The target is an HPt domain-containing protein from Burkholderiales.

Target sequence: MSTTDPAFLAFLEEQRADYHRSLPQRLEQIESLWGQVLNDEAPVQALASLERCAHSLAGSGATFGFAALGDAARGLELAVSPLLGARYTLTPAALSEVRRAVEALQRSLSGETGIQGV

Starting binder: SEEEKLKEEIAEIENEIYDLLAELVKKEKSKFMKEIAERFKKKKDKLKKAQKYSKNYKEIKKAALEYKEALKNYLKYL

The two are predicted to dock like this:
């Protein structure tokens, strides 16, 4: 990093901080979309949006210092993507895989407090 | 509702902004980042101010789109 511009490093640090602050809202977005699927509220559109949200986190997480979150988001993307294929079926098994992936994403953000006490 | 639709659109635009920023970080490691940071900071600050103080989701969406388009236009020339 001996040739890295200090202005670039400052910009990058600012973006990492903003990215971190945005993660609770992005997780809420994912949870809302998952809830729409579970409630049969335009579920094809919700699944497509969920896949895009997961894809975005998977692609950007490591860049902004959240590699574990990015990996969990990749897992969610992989769970959702087949459901948007030529013929998709929301079987109990498919729903369970997406649920587990959402829970893994939640844990990756919270770290030590992702386990619900209830 | 139109408000819920706007909120969803804004969230998607914000996701796209972070995708573009990740691309920028991967591609741009130049000494020009000072000028670039000033340009994007204005639009970023306008968006943050709108999100914090505005109750007009169309205003928030407009600010988000302006920031996104500035990033897209810069990346087109890299």
């Amino acid at each position: 990093m001996s040739t890295t511009d200090p202005a670039f490093l400052a910009f990058l640090e600012e973006q990492r901080a903003d990215y971190h602050r945005s993660l609770p809202q992005r997780l809420e977005q994912i949870e809302s979309l998952w809830g729409q699927v579970l409630n049969d509220e335009a579920p094809v559109q919700a699944l497509a949006s969920l896949e895009r949200c997961a894809h975005s986190l998977a692609g950007s997480g490591a860049t902004f210092g959240f590699a574990a979150l990015g990996d969990a988001a990749r897992g969610l993307e992989l769970a959702v993507s087949p459901l948007l294929g030529a013929r998709y079926t929301l079987t109990p098994a498919a729903l369970s895989e997406v649920r587990r992936a959402v829970e893994a994403l939640q844990r990756s953000l919270s770290g030590e407090t992702g386990i619900q006490g209830v | 509702s139109e408000e819920e639709k706007l909120k969803e659109e804004i969230a998607e635009i914000e996701n796209e902004i972070y995708d573009l920023l990740a691309e920028l970080v991967k591609k741009e490691k130049s000494k020009f980042m000072k000028e670039i940071a000033e340009r994007f900071k204005k639009k970023k600050d306008k968006l943050k101010k709108a999100q914090k103080y505005s109750k007009n989701y169309k205003e928030i969406k407009k600010a988000a789109l302006e920031y996104k388009e500035a990033l897209k236009n810069y990346l087109k020339y890299l």

All structures here are computed, so every effect on binding is a prediction rather than a measurement.

## Mutant 1: F32P

Problem: The template, meaning the best design so far, is initially the starting binder. Its F32, in helix 2, has no lasting contact with the target. Does F32P matter?

Solution: The mutant ranks lower. P32 makes no contact either, but binder L24 loses target F11, among other shifts. Proline may disturb how the helix sits.

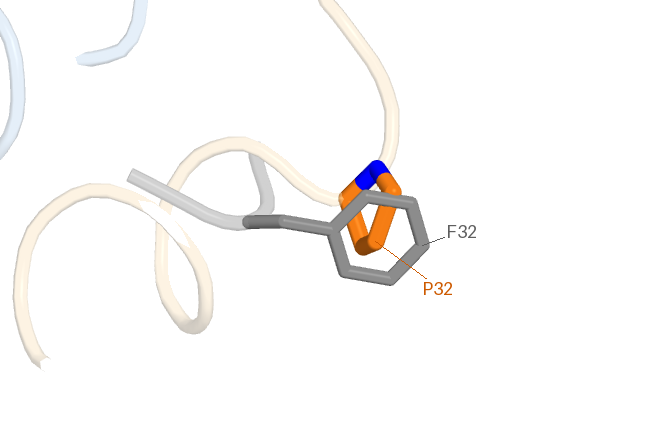
F32P, with no target residue near enough to draw; close-ups show old side chains in gray, new ones in orange and target residues in blue. Dashes in these pictures mark polar contacts in a single prediction; only those that persist from model to model count as bonds in the text.

## Mutant 2: A11L, L24D, E28G

Problem: In binder helix 1, A11 rests on target Q29 and L24 on target F11, while loop residue E28 grazes target F8. What do A11L, L24D and E28G do?

Solution: Predicted affinity is far lower. L11 adds target Q25, but D24 and G28 hold nothing. Placing a charge beside an aromatic ring and loosening the loop may both contribute.

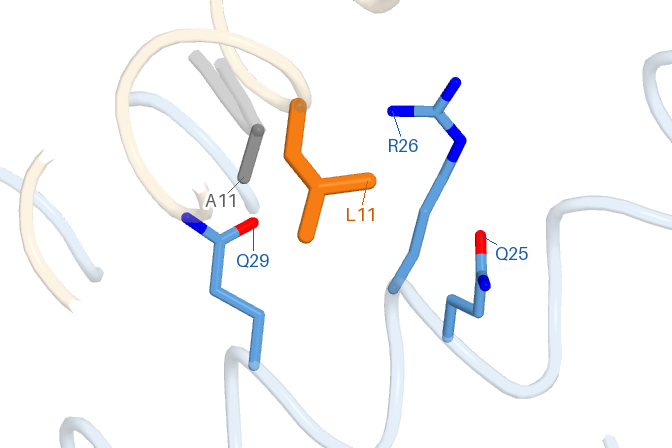
A11L beside target Q25, R26 and Q29.

## Mutant 3: N15Y, Y18F, K44A

Problem: In helix 1, binder N15 hydrogen-bonds to target R26 and Q29, and binder Y18 to the backbone of target D18. In helix 2, K44 pairs with target E14 and D18 and bonds to Q15. How do N15Y, Y18F and K44A fare?

Solution: The mutant is predicted to bind better and becomes the template. The binder shifts: Y15 lies against target R26, F18 meets target D18, Y19 and F64, and A44 hardly reaches the target. Aromatic packing may outweigh the lost polar bonds, though the three effects are not separated here.

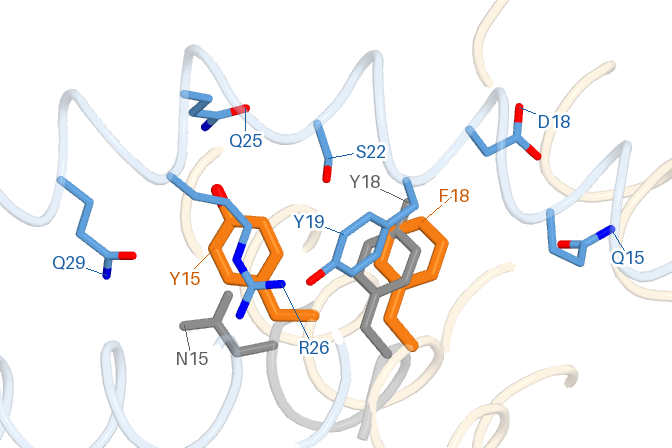
Y18F and N15Y among target D18, Y19, S22, R26 and Q29.

## Mutant 4: Y15D, F18W, V25Q

Problem: Along helix 1, Y15 touches target R26, F18 touches target D18, Y19 and F64, and V25 touches target L12 and T63. What follows from Y15D, F18W and V25Q?

Solution: A large predicted loss. D15 forms a salt bridge with target R26 and Q25 bonds to the backbone of target T63, but W18 lacks the contact with target F64. The new polar bonds probably cannot repay poorer hydrophobic packing.

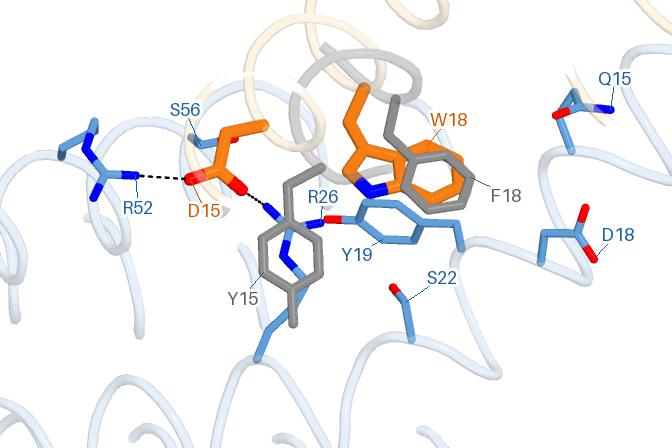
F18W and Y15D with target D18, Y19, R26 and S56.

## Mutant 5: F18Y

Problem: Binder F18 sits against target D18, Y19 and F64. What if F18Y alone restores its hydroxyl?

Solution: The mutant ranks far lower. Y18 regains its bond to the backbone of target D18 and touches target S22, but leaves F64. The hydroxyl seems to draw the ring away from a hydrophobic seat.

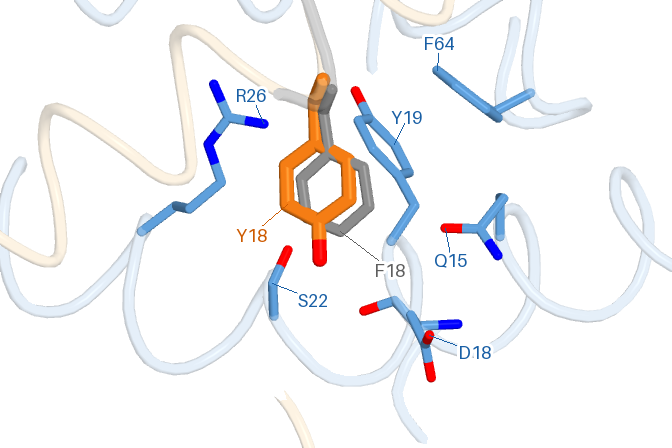
F18Y with target D18, Y19, S22 and F64.

## Mutant 6: K31P

Problem: Binder K31, near the start of helix 2, has no stable target partner. What does K31P do?

Solution: Predicted affinity is essentially unchanged, and the template stays. P31 also has no partner, although nearby contacts rearrange. A helix's first turn often accommodates proline, which may apply here.

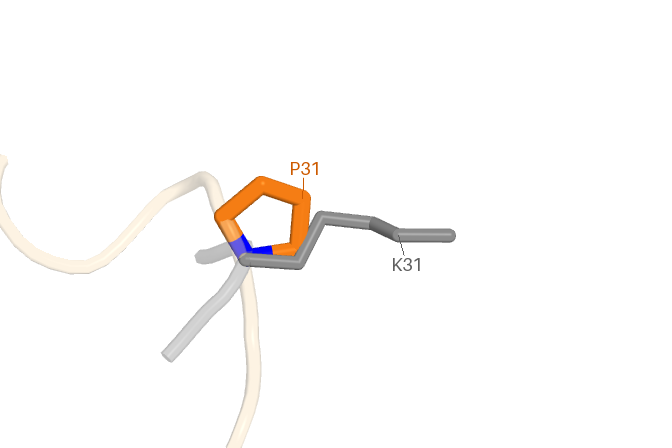
K31P, with no target residue close enough to show.

## Mutant 7: A11S, Y15Q, D19S

Problem: In helix 1, A11 grazes target Q25, Y15 leans on target R26, and D19 hydrogen-bonds to target S56. How do A11S, Y15Q and D19S compare?

Solution: The mutant is predicted to bind worse. Q15 touches target R26 and S56, but S11 only brushes target Q29 and S19 lacks the hydrogen bond. Losing the ring, the carboxylate or both may be responsible.

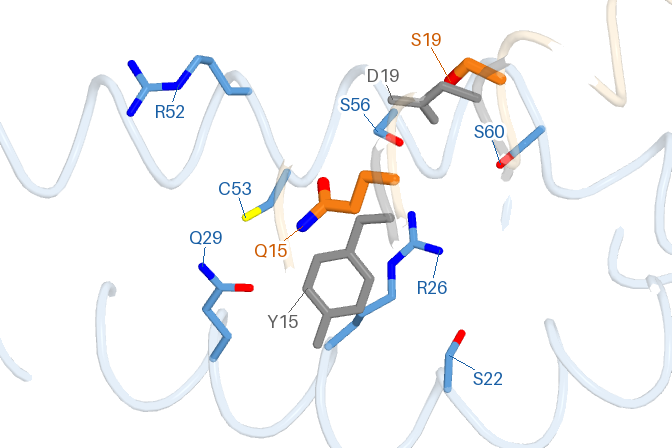
Y15Q and D19S near target R26 and S56.

## Mutant 8: L21V

Problem: Binder L21, in helix 1, contacts target F11, Q15 and F64. What happens when L21V shortens it?

Solution: A predicted gain, and V21 enters the template. Valine keeps the same partners, while binder F18 gains target S22 and binder L24 gains target F8. The smaller side chain may let the helix settle more snugly.

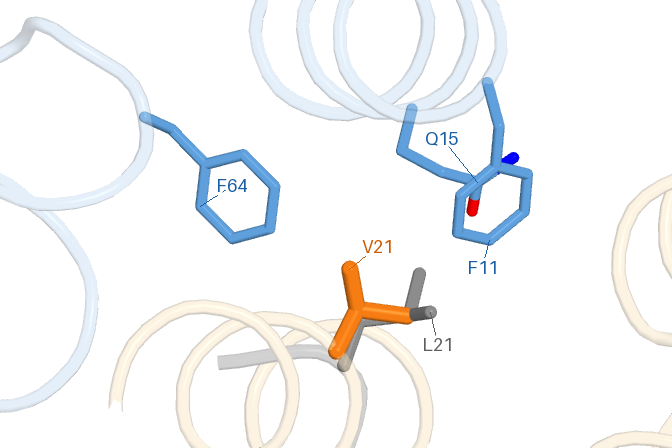
L21V with target F11, Q15 and F64.

## Mutant 9: S30E, A44N, E69K

Problem: Binder S30 in helix 2 and E69 in helix 3 have no lasting target contacts, and A44 skims target Q15. What comes of S30E, A44N and E69K?

Solution: The mutant ranks far lower, and its placement on the target is too uncertain for contacts to explain why.

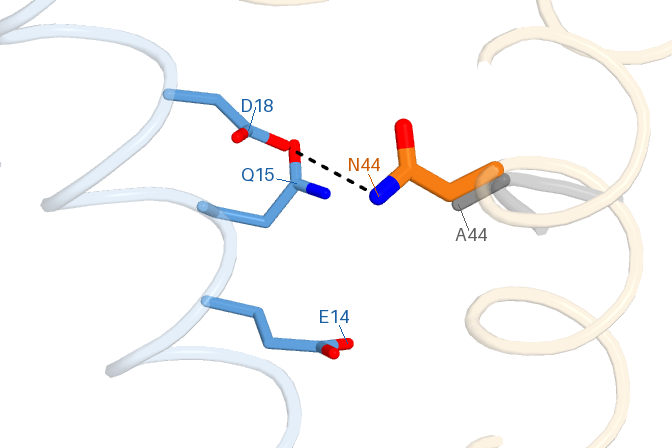
A44N with target E14, Q15 and D18.

## Mutant 10: E8Q, K26R, A37L

Problem: In helix 1, E8 has no target partner and K26 bonds to the backbone of target G59. In helix 2, A37 meets target A7 and F8. Do E8Q, K26R and A37L help or hurt?

Solution: They are predicted to destabilize the complex. Q8 and R26 make only glancing contacts. L37 keeps alanine's partners, but binder M33 loses target T4 and F8, perhaps because leucine crowds it.

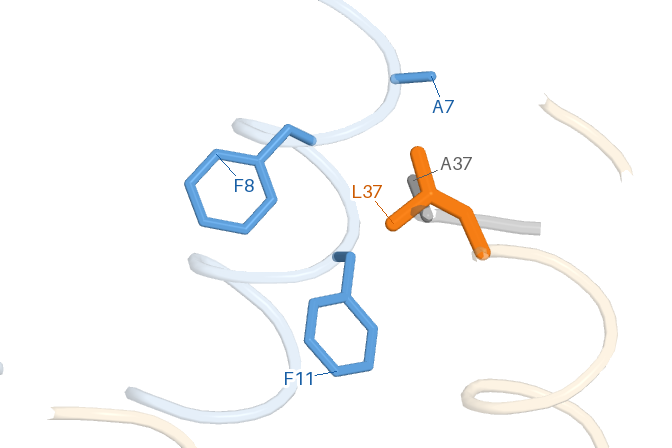
A37L with target A7, F8 and F11.

## Mutant 11: K26R, E28I, K31P

Problem: Binder K26 bonds to the backbone of target G59, while E28 and K31 now lack target partners. What do K26R, E28I and K31P do together?

Solution: Predicted affinity is higher, and all three join the template. R26 merely brushes target G59 and T63, P31 stays free, and I28 reaches from the loop onto target F8. That hydrophobic contact is a plausible cause, but E28I is not tested alone.

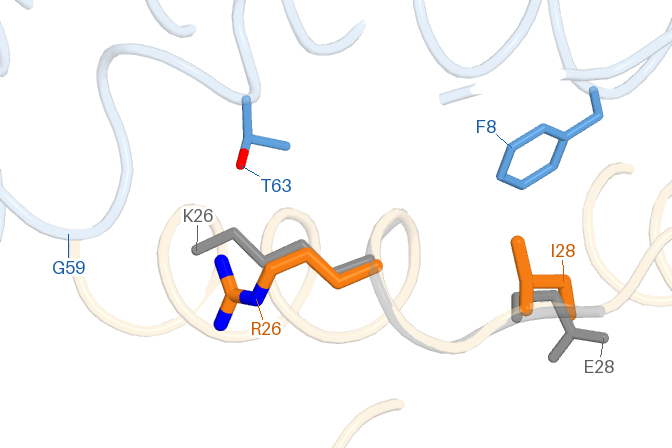
K26R and E28I with target F8, G59 and T63.

## Mutant 12: D45R

Problem: Binder D45, in helix 2, lies near target E14, another negative charge. What does D45R change?

Solution: The ranking holds about level, so the template keeps D45. R45 forms a salt bridge with target E14 as binder K41 loses its own, suggesting an even trade.

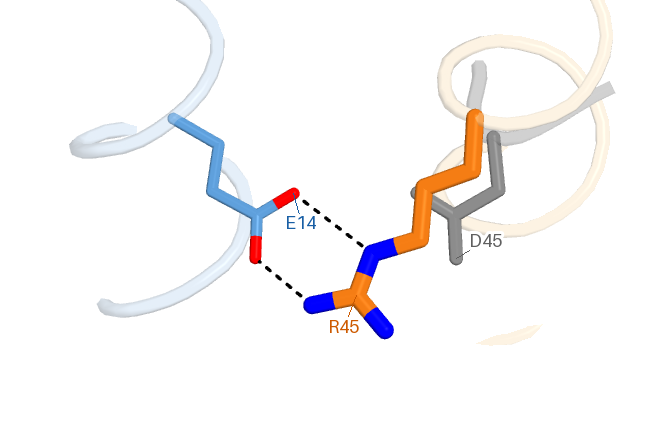
D45R beside target E14.

## Mutant 13: M33G

Problem: Binder M33, in helix 2, lies against target T3, D5 and F8. How does M33G fare?

Solution: It is predicted to bind worse. G33 scarcely reaches those residues, although binder I36 picks up target F8. Glycine probably costs both packing and helix stability.

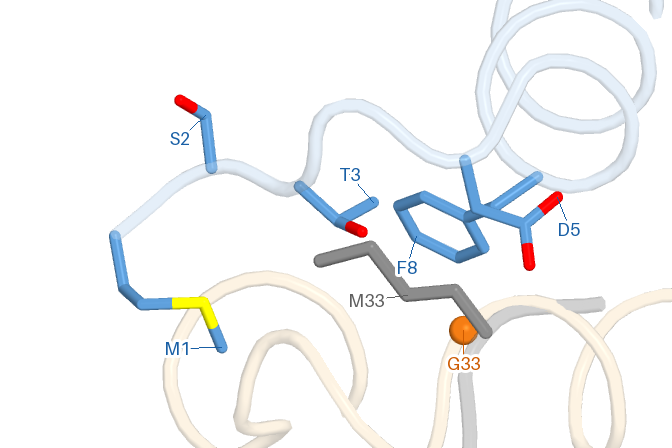
M33G with target T3, D5 and F8.

## Mutant 14: M33D, K34E, K49E

Problem: In helix 2, M33 covers target T3, D5 and F8, K34 grazes target D5 and A7, and K49 has no partner. What about M33D, K34E and K49E?

Solution: A predicted loss. D33 disengages, E34 still only grazes, and E49 remains free. Lost packing is a likely cause, and added negative charge near target D5 may contribute.

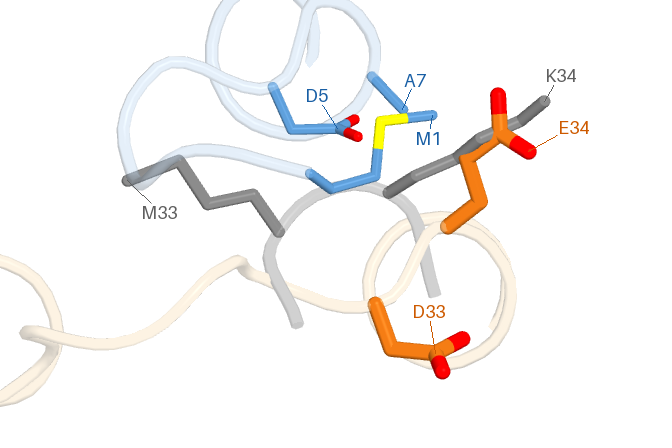
M33D and K34E near target M1, D5 and A7, with the old binder overlaid on the new pose.

## Mutant 15: F18I, L24V, M33L

Problem: Binder F18 contacts target D18, Y19, S22 and F64; L24 skims target F11; and M33 meets target T3, D5 and F8. Where do F18I, L24V and M33L rank?

Solution: Far lower than the template. I18 retains only target Y19 and F64, V24 is out of contact, and L33 loses target T3. All remain hydrophobic, so shape and reach appear to matter too.

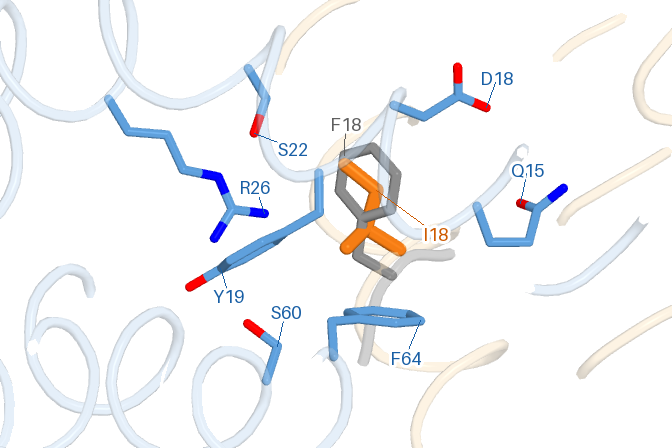
F18I with target D18, Y19, S22 and F64.

## Mutant 16: E12N, D19S, A44F

Problem: Binder E12, in helix 1, brushes target Q29; D19 bonds to target S56; and A44 skims target F11 and Q15. What results from E12N, D19S and A44F?

Solution: Predicted affinity is lower. N12 stays peripheral, S19 keeps the hydrogen bond but loses its packing, and F44 meets target Q15 and D18. Serine may be too small or phenylalanine too bulky; the contacts do not settle it.

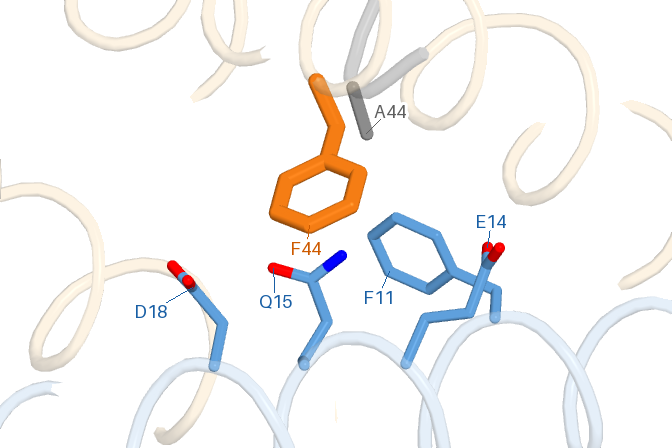
A44F with target F11, E14, Q15 and D18.

## Mutant 17: Y15E, F18L, V21L

Problem: Binder Y15 rests on target R26, while binder F18 and V21 share target F64. What is the effect of Y15E, F18L and V21L?

Solution: The mutant is predicted to bind much worse. E15 still touches target R26, but neither leucine reaches target F64. Uncovering that ring may explain part of the drop.

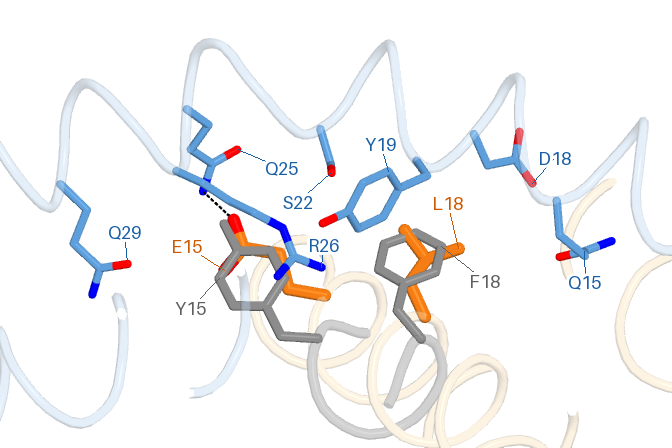
F18L and Y15E with target D18, Y19, S22 and R26.

## Mutant 18: A37R

Problem: Binder A37 sits against target A7 and F8. What does A37R bring?

Solution: A predicted loss. R37 forms a salt bridge with target D5 and keeps A7, but gives up F8. Together with the mutant carrying A37L, this suggests that a small residue fits best.

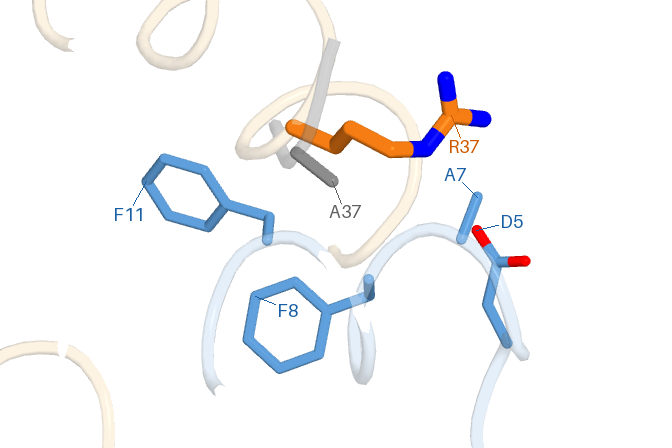
A37R with target D5, A7, F8 and F11.

## Mutant 19: E12Q

Problem: Binder E12 lightly touches target Q29. Does removing its charge with E12Q matter?

Solution: Predicted affinity is about the same, and the template stands. Q12 makes the same marginal contact, so this charge seems unimportant.

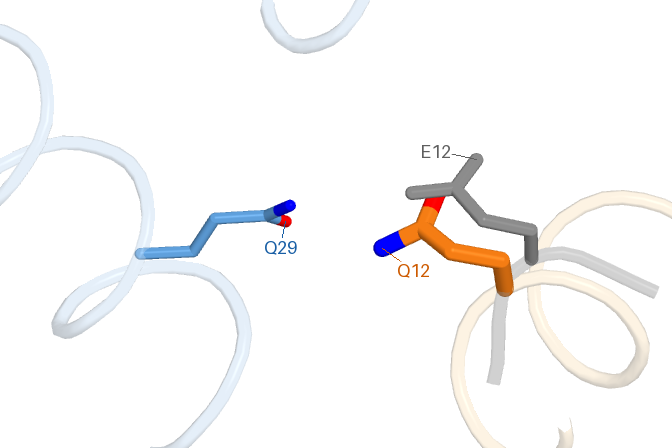
E12Q beside target Q29.

## What the predictions favor

The best design is mutant 11, which carries N15Y, Y18F, L21V, K26R, E28I, K31P and K44A. It ranks far higher than the starting binder, and its interface is modelled with confidence.

Final binder: SEEEKLKEEIAEIEYEIFDLVAELVRKIKSPFMKEIAERFKKKADKLKKAQKYSKNYKEIKKAALEYKEALKNYLKYL

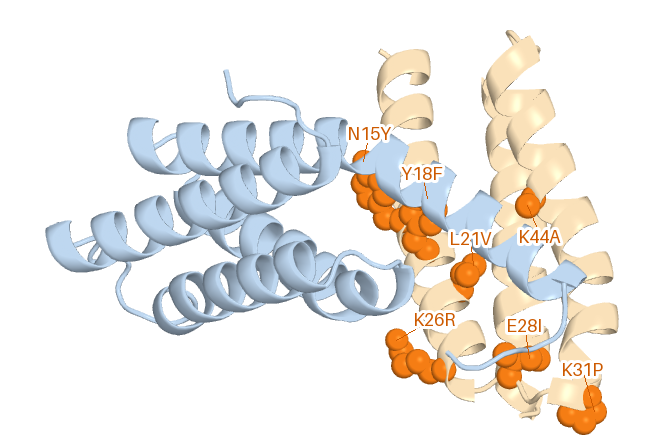
The final complex, with the target pale blue, the binder pale orange and side chains that differ from the start as orange spheres.

The predictions favor closely fitted hydrophobic side chains around target F64. Single substitutions support phenylalanine over tyrosine at binder position 18 and valine over leucine at 21. Elsewhere on helix 1, with less direct evidence, they favor tyrosine at 15 against target R26 and aspartate at 19 bonding to target S56. Compact A22 and V25 cover target T63.

Around target F8, the preferred binder has isoleucine at 28, a long methionine at 33 and a small alanine at 37. Binder F40 covers target F11, binder K41 and K48 pair with target E14 and D18, and binder Y67 bonds to target Q15, although these positions are never varied.

The predictions argue against replacing binder F18, stripping the side chain from 33, enlarging 37 or placing proline at 32. They also discourage giving up hydrophobic packing for an extra salt bridge or hydrogen bond.